Target, an AraC family transcriptional regulator from Paenibacillaceae (possibly a single domain): MSVEIVERPTLLAAVIQVPRDGAKVREAWKQVEVLLADHPAVADRENGLVFIPEWQWKTGVETLWVGVEIRDAEGLPQGLQTVSLPARTYARIRVRGDKQRMWETYEELSAWFRSGPYERDTEEGSLGFESNPLHPVNPFDIPADEINDFHFDIYAPIKQP

Starting minibinder: MSRIVRIIRRFLSLLSDEEAEELYDNANNYEELRSLVSEYMSRFSPSEIDEDGDGDISLEEFVRAAKKYLRYYRNPAYFEPFEPEN

Here is the predicted structure of the unmutated complex.
């Protein structure tokens, strides 16, 4: 699997902020599903998003935001925040396999940034994200200590020239 | 936050971004990780890394914990439980 440079349009998401904890992420996803069941604001029901604070990678990510892409923030239920990311360029890499492949995929992404001309945007406020297909198997339904079949995309923000 | 985790985070915060990235990239190779940790740690006093420093954490113990920590935090999306004593 190779890193691709992709441009994405503005991304608006409805999210719940959680500590970096597999059980809390799963609780947050279930709450997002309940709060936005059949909600007209939802733009993409095929993927669950986990936003990652890029400025925290060095000492360890402490906070995540779990949610779903929306069209606009009008009429959102209480208990949800919004994340708004501008149109920008990302390094995208797909994770497909077991835990070792997942770890190797993150290493490949790190090596790609280290060896190439692009800089990862790790400034405060910069968010990357992971896009998780919810079908045919929803990863948020599998306990964190049992999951060992991964399929998701990593989007790492590239610093603008 | 456990004491060993606080020490690991403080150690990482004292490194350059390039040095920290090198540790993450070598977290699956115990001998290489131990070598890097030993080299980088030699630049700091024990009190800079461990304010409670009574000397009760060996290099071997620290590297084993750091290995687990770095692997856990490299891939934040999939949320393995982190248990320092395991």
């Amino acid at each position: 699997m190779s890193v691709e440079i992709v441009e994405r349009p503005t991304l608006l998401a409805a999210v719940i902020q959680v500590p970096r904890d597999g059980a809390k992420v799963r609780e947050a996803w279930k709450q997002v599903e309940v709060l936005l069941a059949d909600h007209p604001a939802v733009a993409d029901r095929e993927n669950g998003l986990v936003f990652i604070p890029e400025w925290q990678w060095k000492t360890g990510v402490e906070t995540l935001w779990v949610g779903v892409e929306i069209r606009d923030a009008e009429g959102l239920p209480q208990g949800l925040q919004t994340v708004s990311l501008p149109a920008r360029t990302y390094a995208r890499i797909r994770v497909r396999g077991d835990k070792q492949r997942m770890w190797e995929t993150y290493e490949e992404l790190s090596a790609w940034f280290r060896s190439g001309p692009y800089e990862r945007d790790t400034e405060e406020g910069s968010l990357g994200f992971e896009s998780n297909p919810l079908h045919p198997v929803n990863p948020f339904d599998i306990p964190a200590d049992e999951i060992n079949d991964f399929h998701f995309d990593i989007y790492a923000p590239i610093k603008q020239p | 936050m456990s004491r060993i985790v606080r020490i690991i985070r403080r150690f990482l915060s004292l490194l350059s971004d390039e040095e920290a990235e090198e540790l993450y990239d070598n977290a699956n190779n115990y001998e290489e990780l131990r070598s890097l940790v030993s080299e980088y740690m030699s630049r700091f006093s024990p009190s800079e890394i461990d304010e409670d420093g009574d000397g009760d954490i060996s290099l071997e113990e620290f590297v084993r914990a750091a290995k687990k920590y770095l692997r856990y935090y490299r891939n934040p999306a999939y949320f393995e439980p982190f248990e320092p004593e395991n």

All structures here were predicted, and every outcome reflects a computed assessment of the interface rather than a measurement.

## Mutant 1: L15D and Y72E

Binder L15, in a loop, hydrogen-bonded through its backbone to target K58, while Y72 in helix 4 lay against and hydrogen-bonded to target R20. The mutant underperformed the starting design in silico by a wide margin. No reliable binding mode emerged. Trading two large, uncharged side chains for acids may have cost packing, but neither change could be blamed alone.

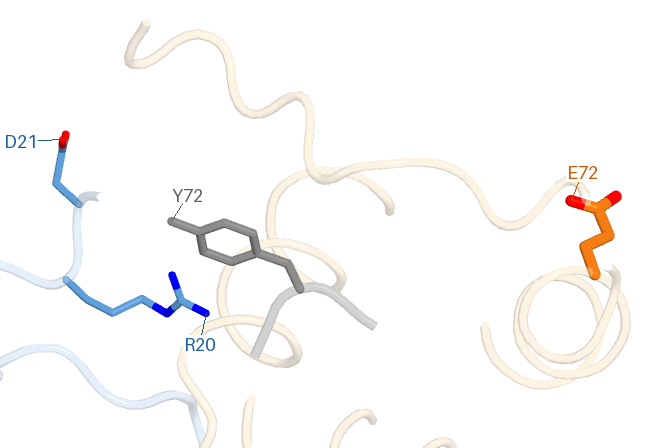
Y72E laid onto the earlier pose near target R20 and D21, with the old side chain gray, the new one orange and target residues blue. Only one of the repeated predictions is pictured each time, with dashes for its possible hydrogen bonds; a bond that most other predictions lack is treated as absent in the text.

## Mutant 2: L12G

L12, in binder helix 1, rested against target T59. Glycine there underperformed badly in silico, leaving the complex without a dependable pose. It probably removed a needed nonpolar contact and may also have loosened the helix.

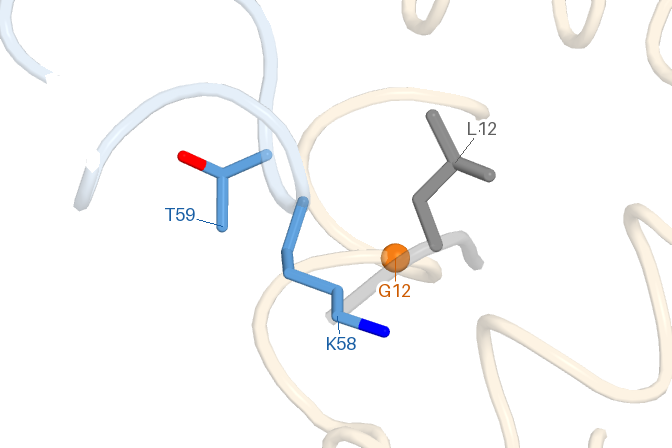
L12G beside target K58 and T59.

## Mutant 3: D17N and N75A

Binder D17 in helix 2 formed a salt bridge with target K58. Loop residue N75 touched target M102 and Y106 and made a backbone hydrogen bond to R20. This pair outperformed the starting design in silico and was carried forward. N17 only grazed the target, whereas A75 kept the backbone bond and sat against target W103 and Y106. A methyl group may suit that aromatic patch better than an amide, though the changes were not tested separately.

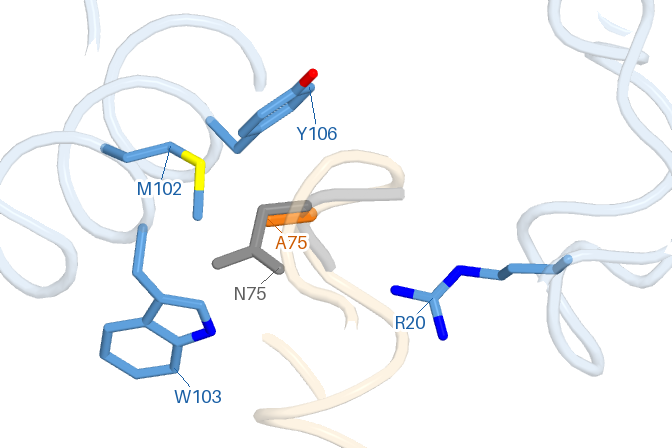
N75A among target R20, M102, W103 and Y106.

## Mutant 4: S13P and A77V

Binder S13 in helix 1 only brushed target K58 and T59. Loop residue A77 contacted target F152 and hydrogen-bonded through its backbone to E130. In silico, the mutant greatly underperformed the best design so far. Its placement on the target was uncertain. Proline could have disrupted the helix, valine could have crowded the loop, or both.

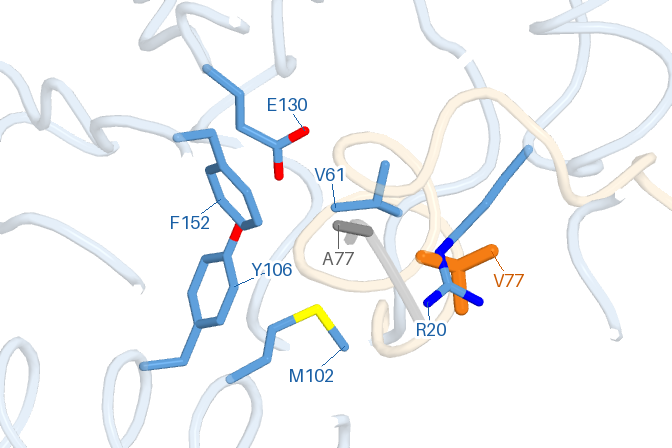
A77V laid onto the earlier pose, with target R20, V61, M102, Y106, E130 and F152.

## Mutant 5: E21I and E80T

Binder E21 in helix 2 hydrogen-bonded to target S110, and loop residue E80 paired with target K99. The mutant underperformed in silico. I21 lay against target W57, T80 hardly reached G22 and A144, and binder R74 came near the like charge of target R120. The lost salt bridge at position 80 was one plausible cost.

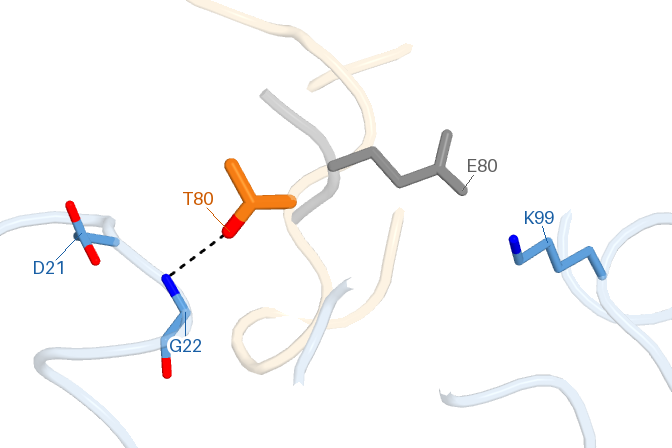
E80T near target D21, G22 and K99.

## Mutant 6: R9E and N28T

R9 in binder helix 1 formed a salt bridge with target E62 and hydrogen-bonded to the backbone of T59 and G60. Binder loop residue N28 hydrogen-bonded to target E107. The result was severe underperformance in silico, with no trustworthy pose. The charge reversal likely set up repulsion with target E62, although N28T may have contributed.

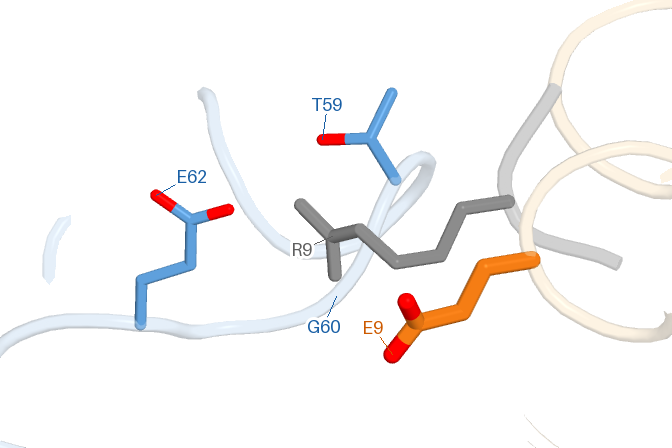
R9E facing target T59, G60 and E62.

## Mutant 7: L70W

L70, in binder helix 4, had no consistent contact with the target. Tryptophan heavily underperformed it in silico. W70 made no lasting contact either, but binder Y24 lost interactions with target W57 and K58, and binder R71 lost its backbone bond to target W103. The bulky ring may have disturbed the packing of the binder's own helices.

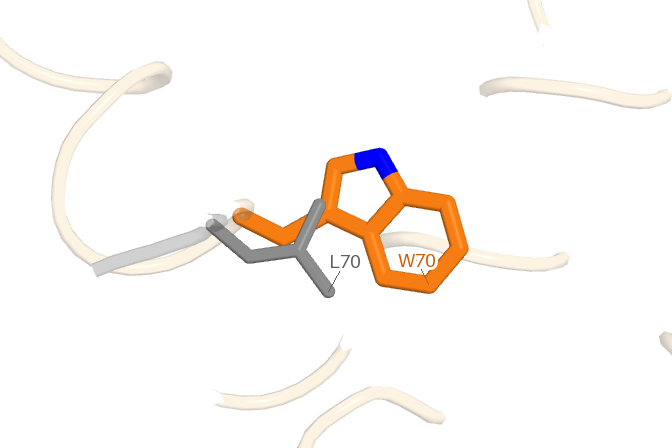
L70W, with no target residue close enough to be drawn.

## Mutant 8: Y73N

Y73 in binder helix 4 lay across target R20, G60 and V61. The asparagine mutant outperformed in silico and became the best design so far. N73 just skimmed target T59 and G60, and binder R74 gained a salt bridge with target E107. A smaller residue perhaps let the helix settle more comfortably against the target loop.

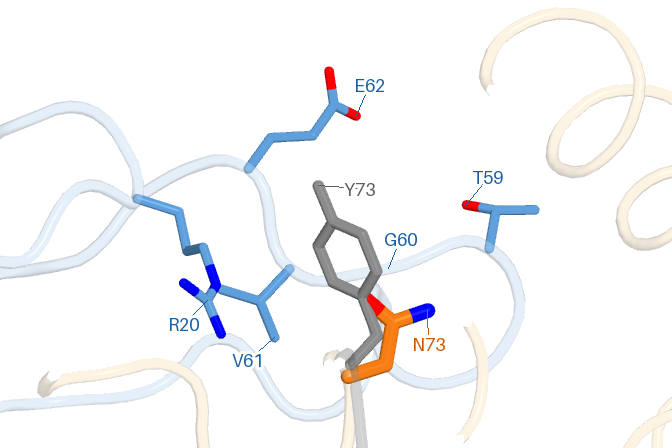
Y73N beside target R20, T59, G60, V61 and E62.

## Mutant 9: A20L, R74H and F79Y

Binder A20 in helix 2 touched target W57 and K58, while R74 in helix 4 contacted target Y106 and paired with E107. Loop residue F79 met target K99 and M102 and shared a backbone hydrogen bond with G22. Together the changes underperformed in silico. L20 kept the same partners, H74 lost the salt bridge, and Y79 exchanged the bond to target G22 for one to R20. Either loss could have mattered.

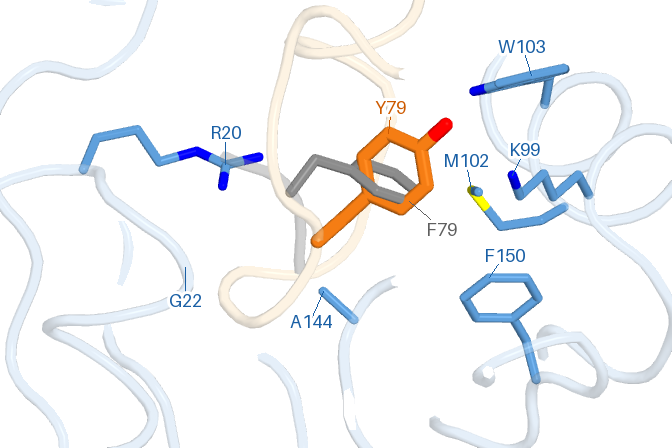
F79Y among target R20, G22, K99, M102, W103, A144 and F150.

## Mutant 10: L12F

Binder L12 still leaned on target T59 from helix 1. With phenylalanine, the design underperformed sharply in silico. F12 kept that contact, but binder Y24 lost a bond to the backbone of target K58, and binder R74 lost its salt bridge with target E107. Taken with L12G, this suggested a site fitted to leucine's size and shape.

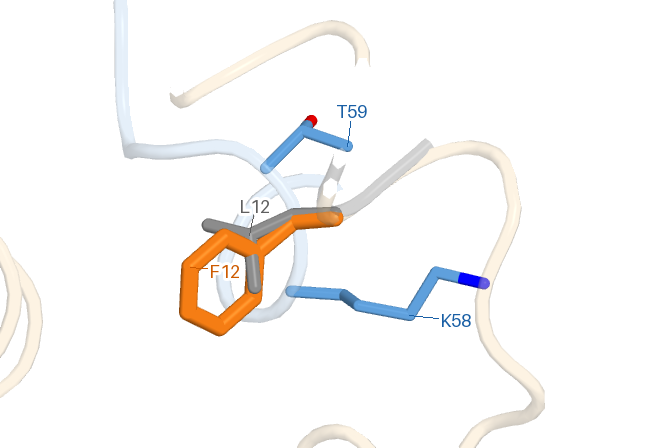
L12F beside target K58 and T59.

## Mutant 11: N29D, I49L and A77G

All three positions lay in binder loops. N29 and I49 had no persistent target contacts, and A77 touched target V50. The mutant outperformed the best design so far in silico, and all three changes were kept. D29 and L49 still lacked such contacts, while the G77 backbone hydrogen-bonded to target Y106 and E130. Glycine may have let the loop approach more closely, but its share of the gain was not isolated.

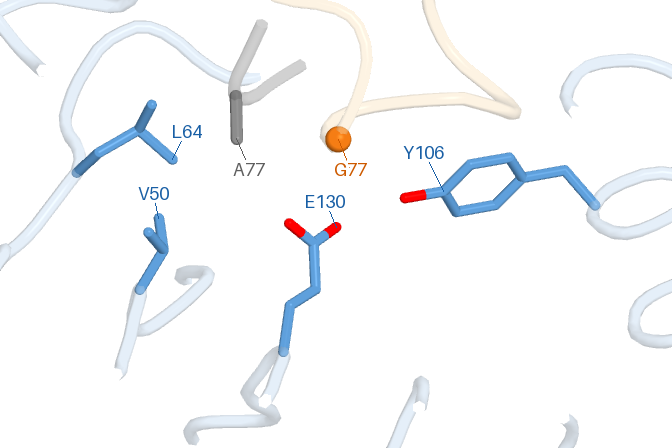
A77G near target V50, L64, Y106 and E130.

## Mutant 12: N17D, N73I and G77S

Binder N17 contacted target W57 and hydrogen-bonded to K58, N73 touched target G60, and G77 bonded to target Y106 and E130. This combination underperformed by a large margin in silico. D17 regained its salt bridge and I73 still met target G60. S77 bonded to target R20 instead of its former partners, and neighboring Y78 left target K99 and W103. A rearranged loop was a possible cause, though the other changes could have added to it.

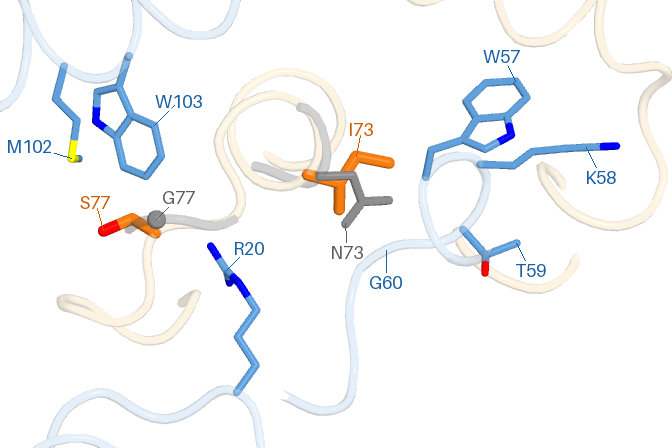
G77S and N73I with target R20, W57, K58, T59, G60, M102 and W103.

## Mutant 13: E21K and N73A

Binder E21 in helix 2 rested on target W57, and N73 in helix 4 on target G60. In silico the pair outperformed the best design so far and took its place. Both new side chains touched the target only lightly, while binder E80 gained a salt bridge with target R26. The result was consistent with a preference for small residues at 73, but the local contacts did not explain it.

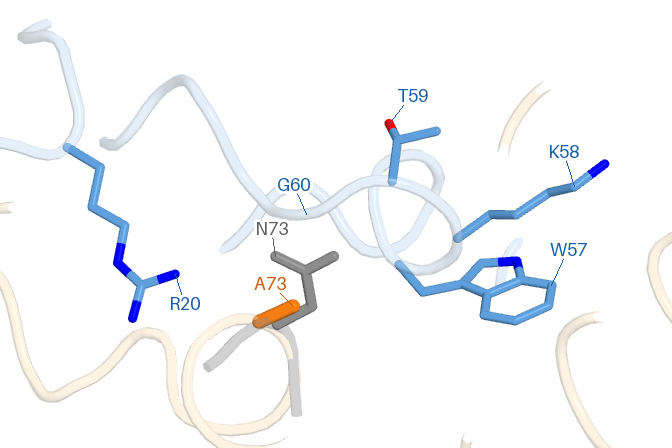
N73A near target R20, W57, K58, T59 and G60.

## Mutant 14: Y72N

The ring of binder Y72 lay against target R20, which also hydrogen-bonded to its backbone. Asparagine markedly underperformed in silico. Only the backbone bond survived at this position, and binder G77 and Y78 lost their bonds to target Y106 and R20, respectively. Tyrosine packing on the arginine probably helped position the following loop.

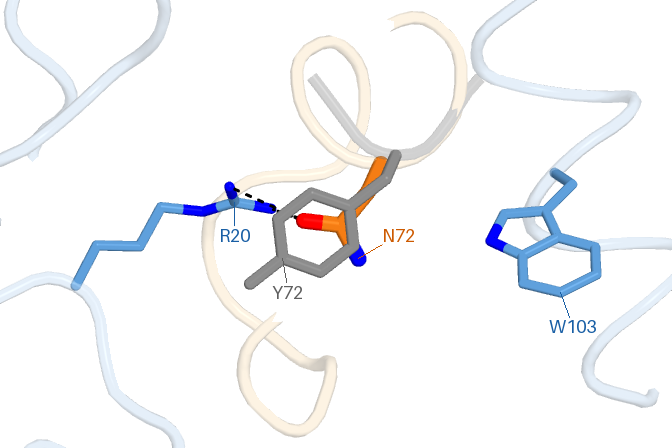
Y72N beside target R20 and W103.

## Mutant 15: G77Y

Binder loop residue G77 hydrogen-bonded through its backbone to target Y106 and E130. The tyrosine mutant underperformed in silico. The binder shifted, Y77 lay against target R20, and both backbone bonds disappeared. As the valine and serine mutants had hinted, there seemed to be little room for a side chain here.

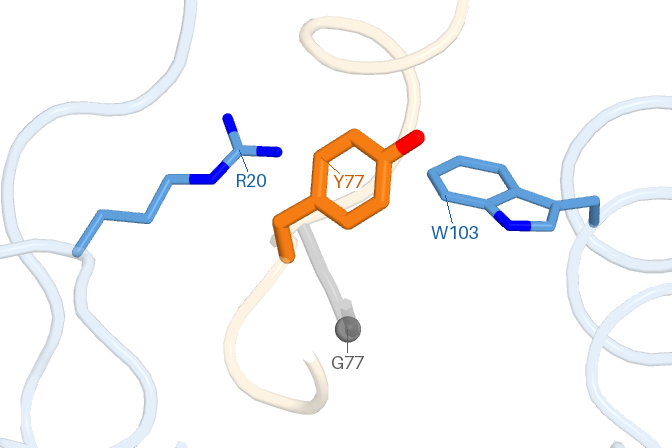
G77Y near target R20 and W103, with the old binder laid onto the new pose.

## Mutant 16: Y72F and P76S

Binder Y72 packed against target R20, and loop residue P76 nestled among target I52, V61 and Y106. These changes underperformed drastically in silico. The pose moved, F72 retained only the backbone bond, and S76 made just glancing contacts. Serine likely gave up proline's nonpolar fit and rigidity, though losing the tyrosine hydroxyl may also have mattered.

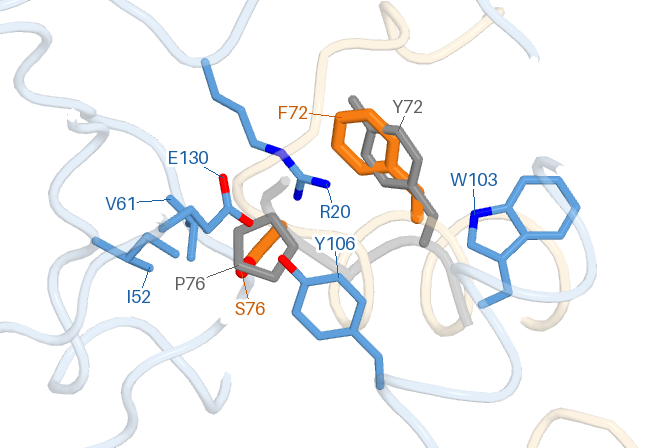
P76S and Y72F with target R20, I52, V61, W103, Y106 and E130.

## Mutant 17: R9K, L12K and R74T

In binder helix 1, R9 engaged target T59, G60 and E62, and L12 touched T59. R74 in helix 4 lay along target Y106 and E107. The mutant strongly underperformed in silico, and no convincing complex was predicted. Lysine may have failed to reproduce arginine's hydrogen bonds or leucine's packing, and threonine may have been too short, but these effects could not be separated.

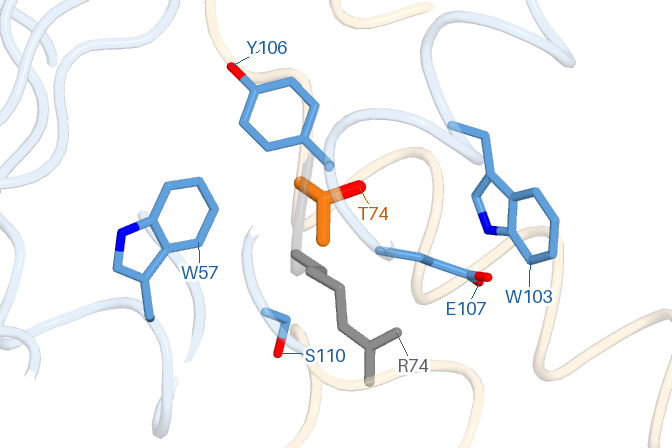
R74T near target W57, W103, Y106, E107 and S110.

## What the predictions favor

Mutant 13 was the best design overall, carrying D17N, E21K, N29D, I49L, Y73A, N75A and A77G. It far outperformed the starting design in silico, with a confidently predicted interface.

Final sequence: MSRIVRIIRRFLSLLSNEEAKELYDNANDYEELRSLVSEYMSRFSPSELDEDGDGDISLEEFVRAAKKYLRYARAPGYFEPFEPEN

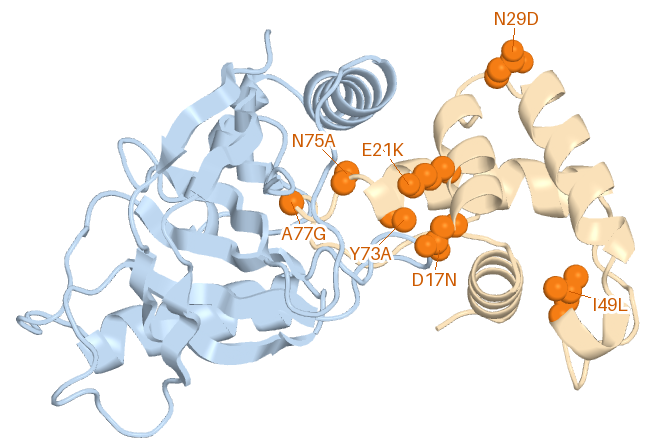
The final complex, with the target pale blue, the binder pale orange and side chains that differ from the start as orange spheres.

Along the target loop from W57 to E62, the predictions favor binder arginine at 9, to pair with E62 and bond to the backbone, and leucine at 12, to fit against T59. Binder N17, A20, Y24 and Y69 completed that contact. On the target helix bearing W103, Y106, E107 and R114, binder R71, R74, N28 and D25 supplied packing and complementary polar groups.

Around target R20 and the neighboring nonpolar surface, the predictions favor binder tyrosine at 72, small residues at 73 and 75, proline at 76 and glycine at 77. Binder Y78 and F79 added aromatic packing, and E80 paired with target R26. Several of these preferences rest on changes made together and remain tentative.

The predictions argue against an acid at binder position 9, shrinking or enlarging L12, replacing Y72, adding a side chain at 77, and placing a bulky ring at 70, even though that position made no steady contact with the target.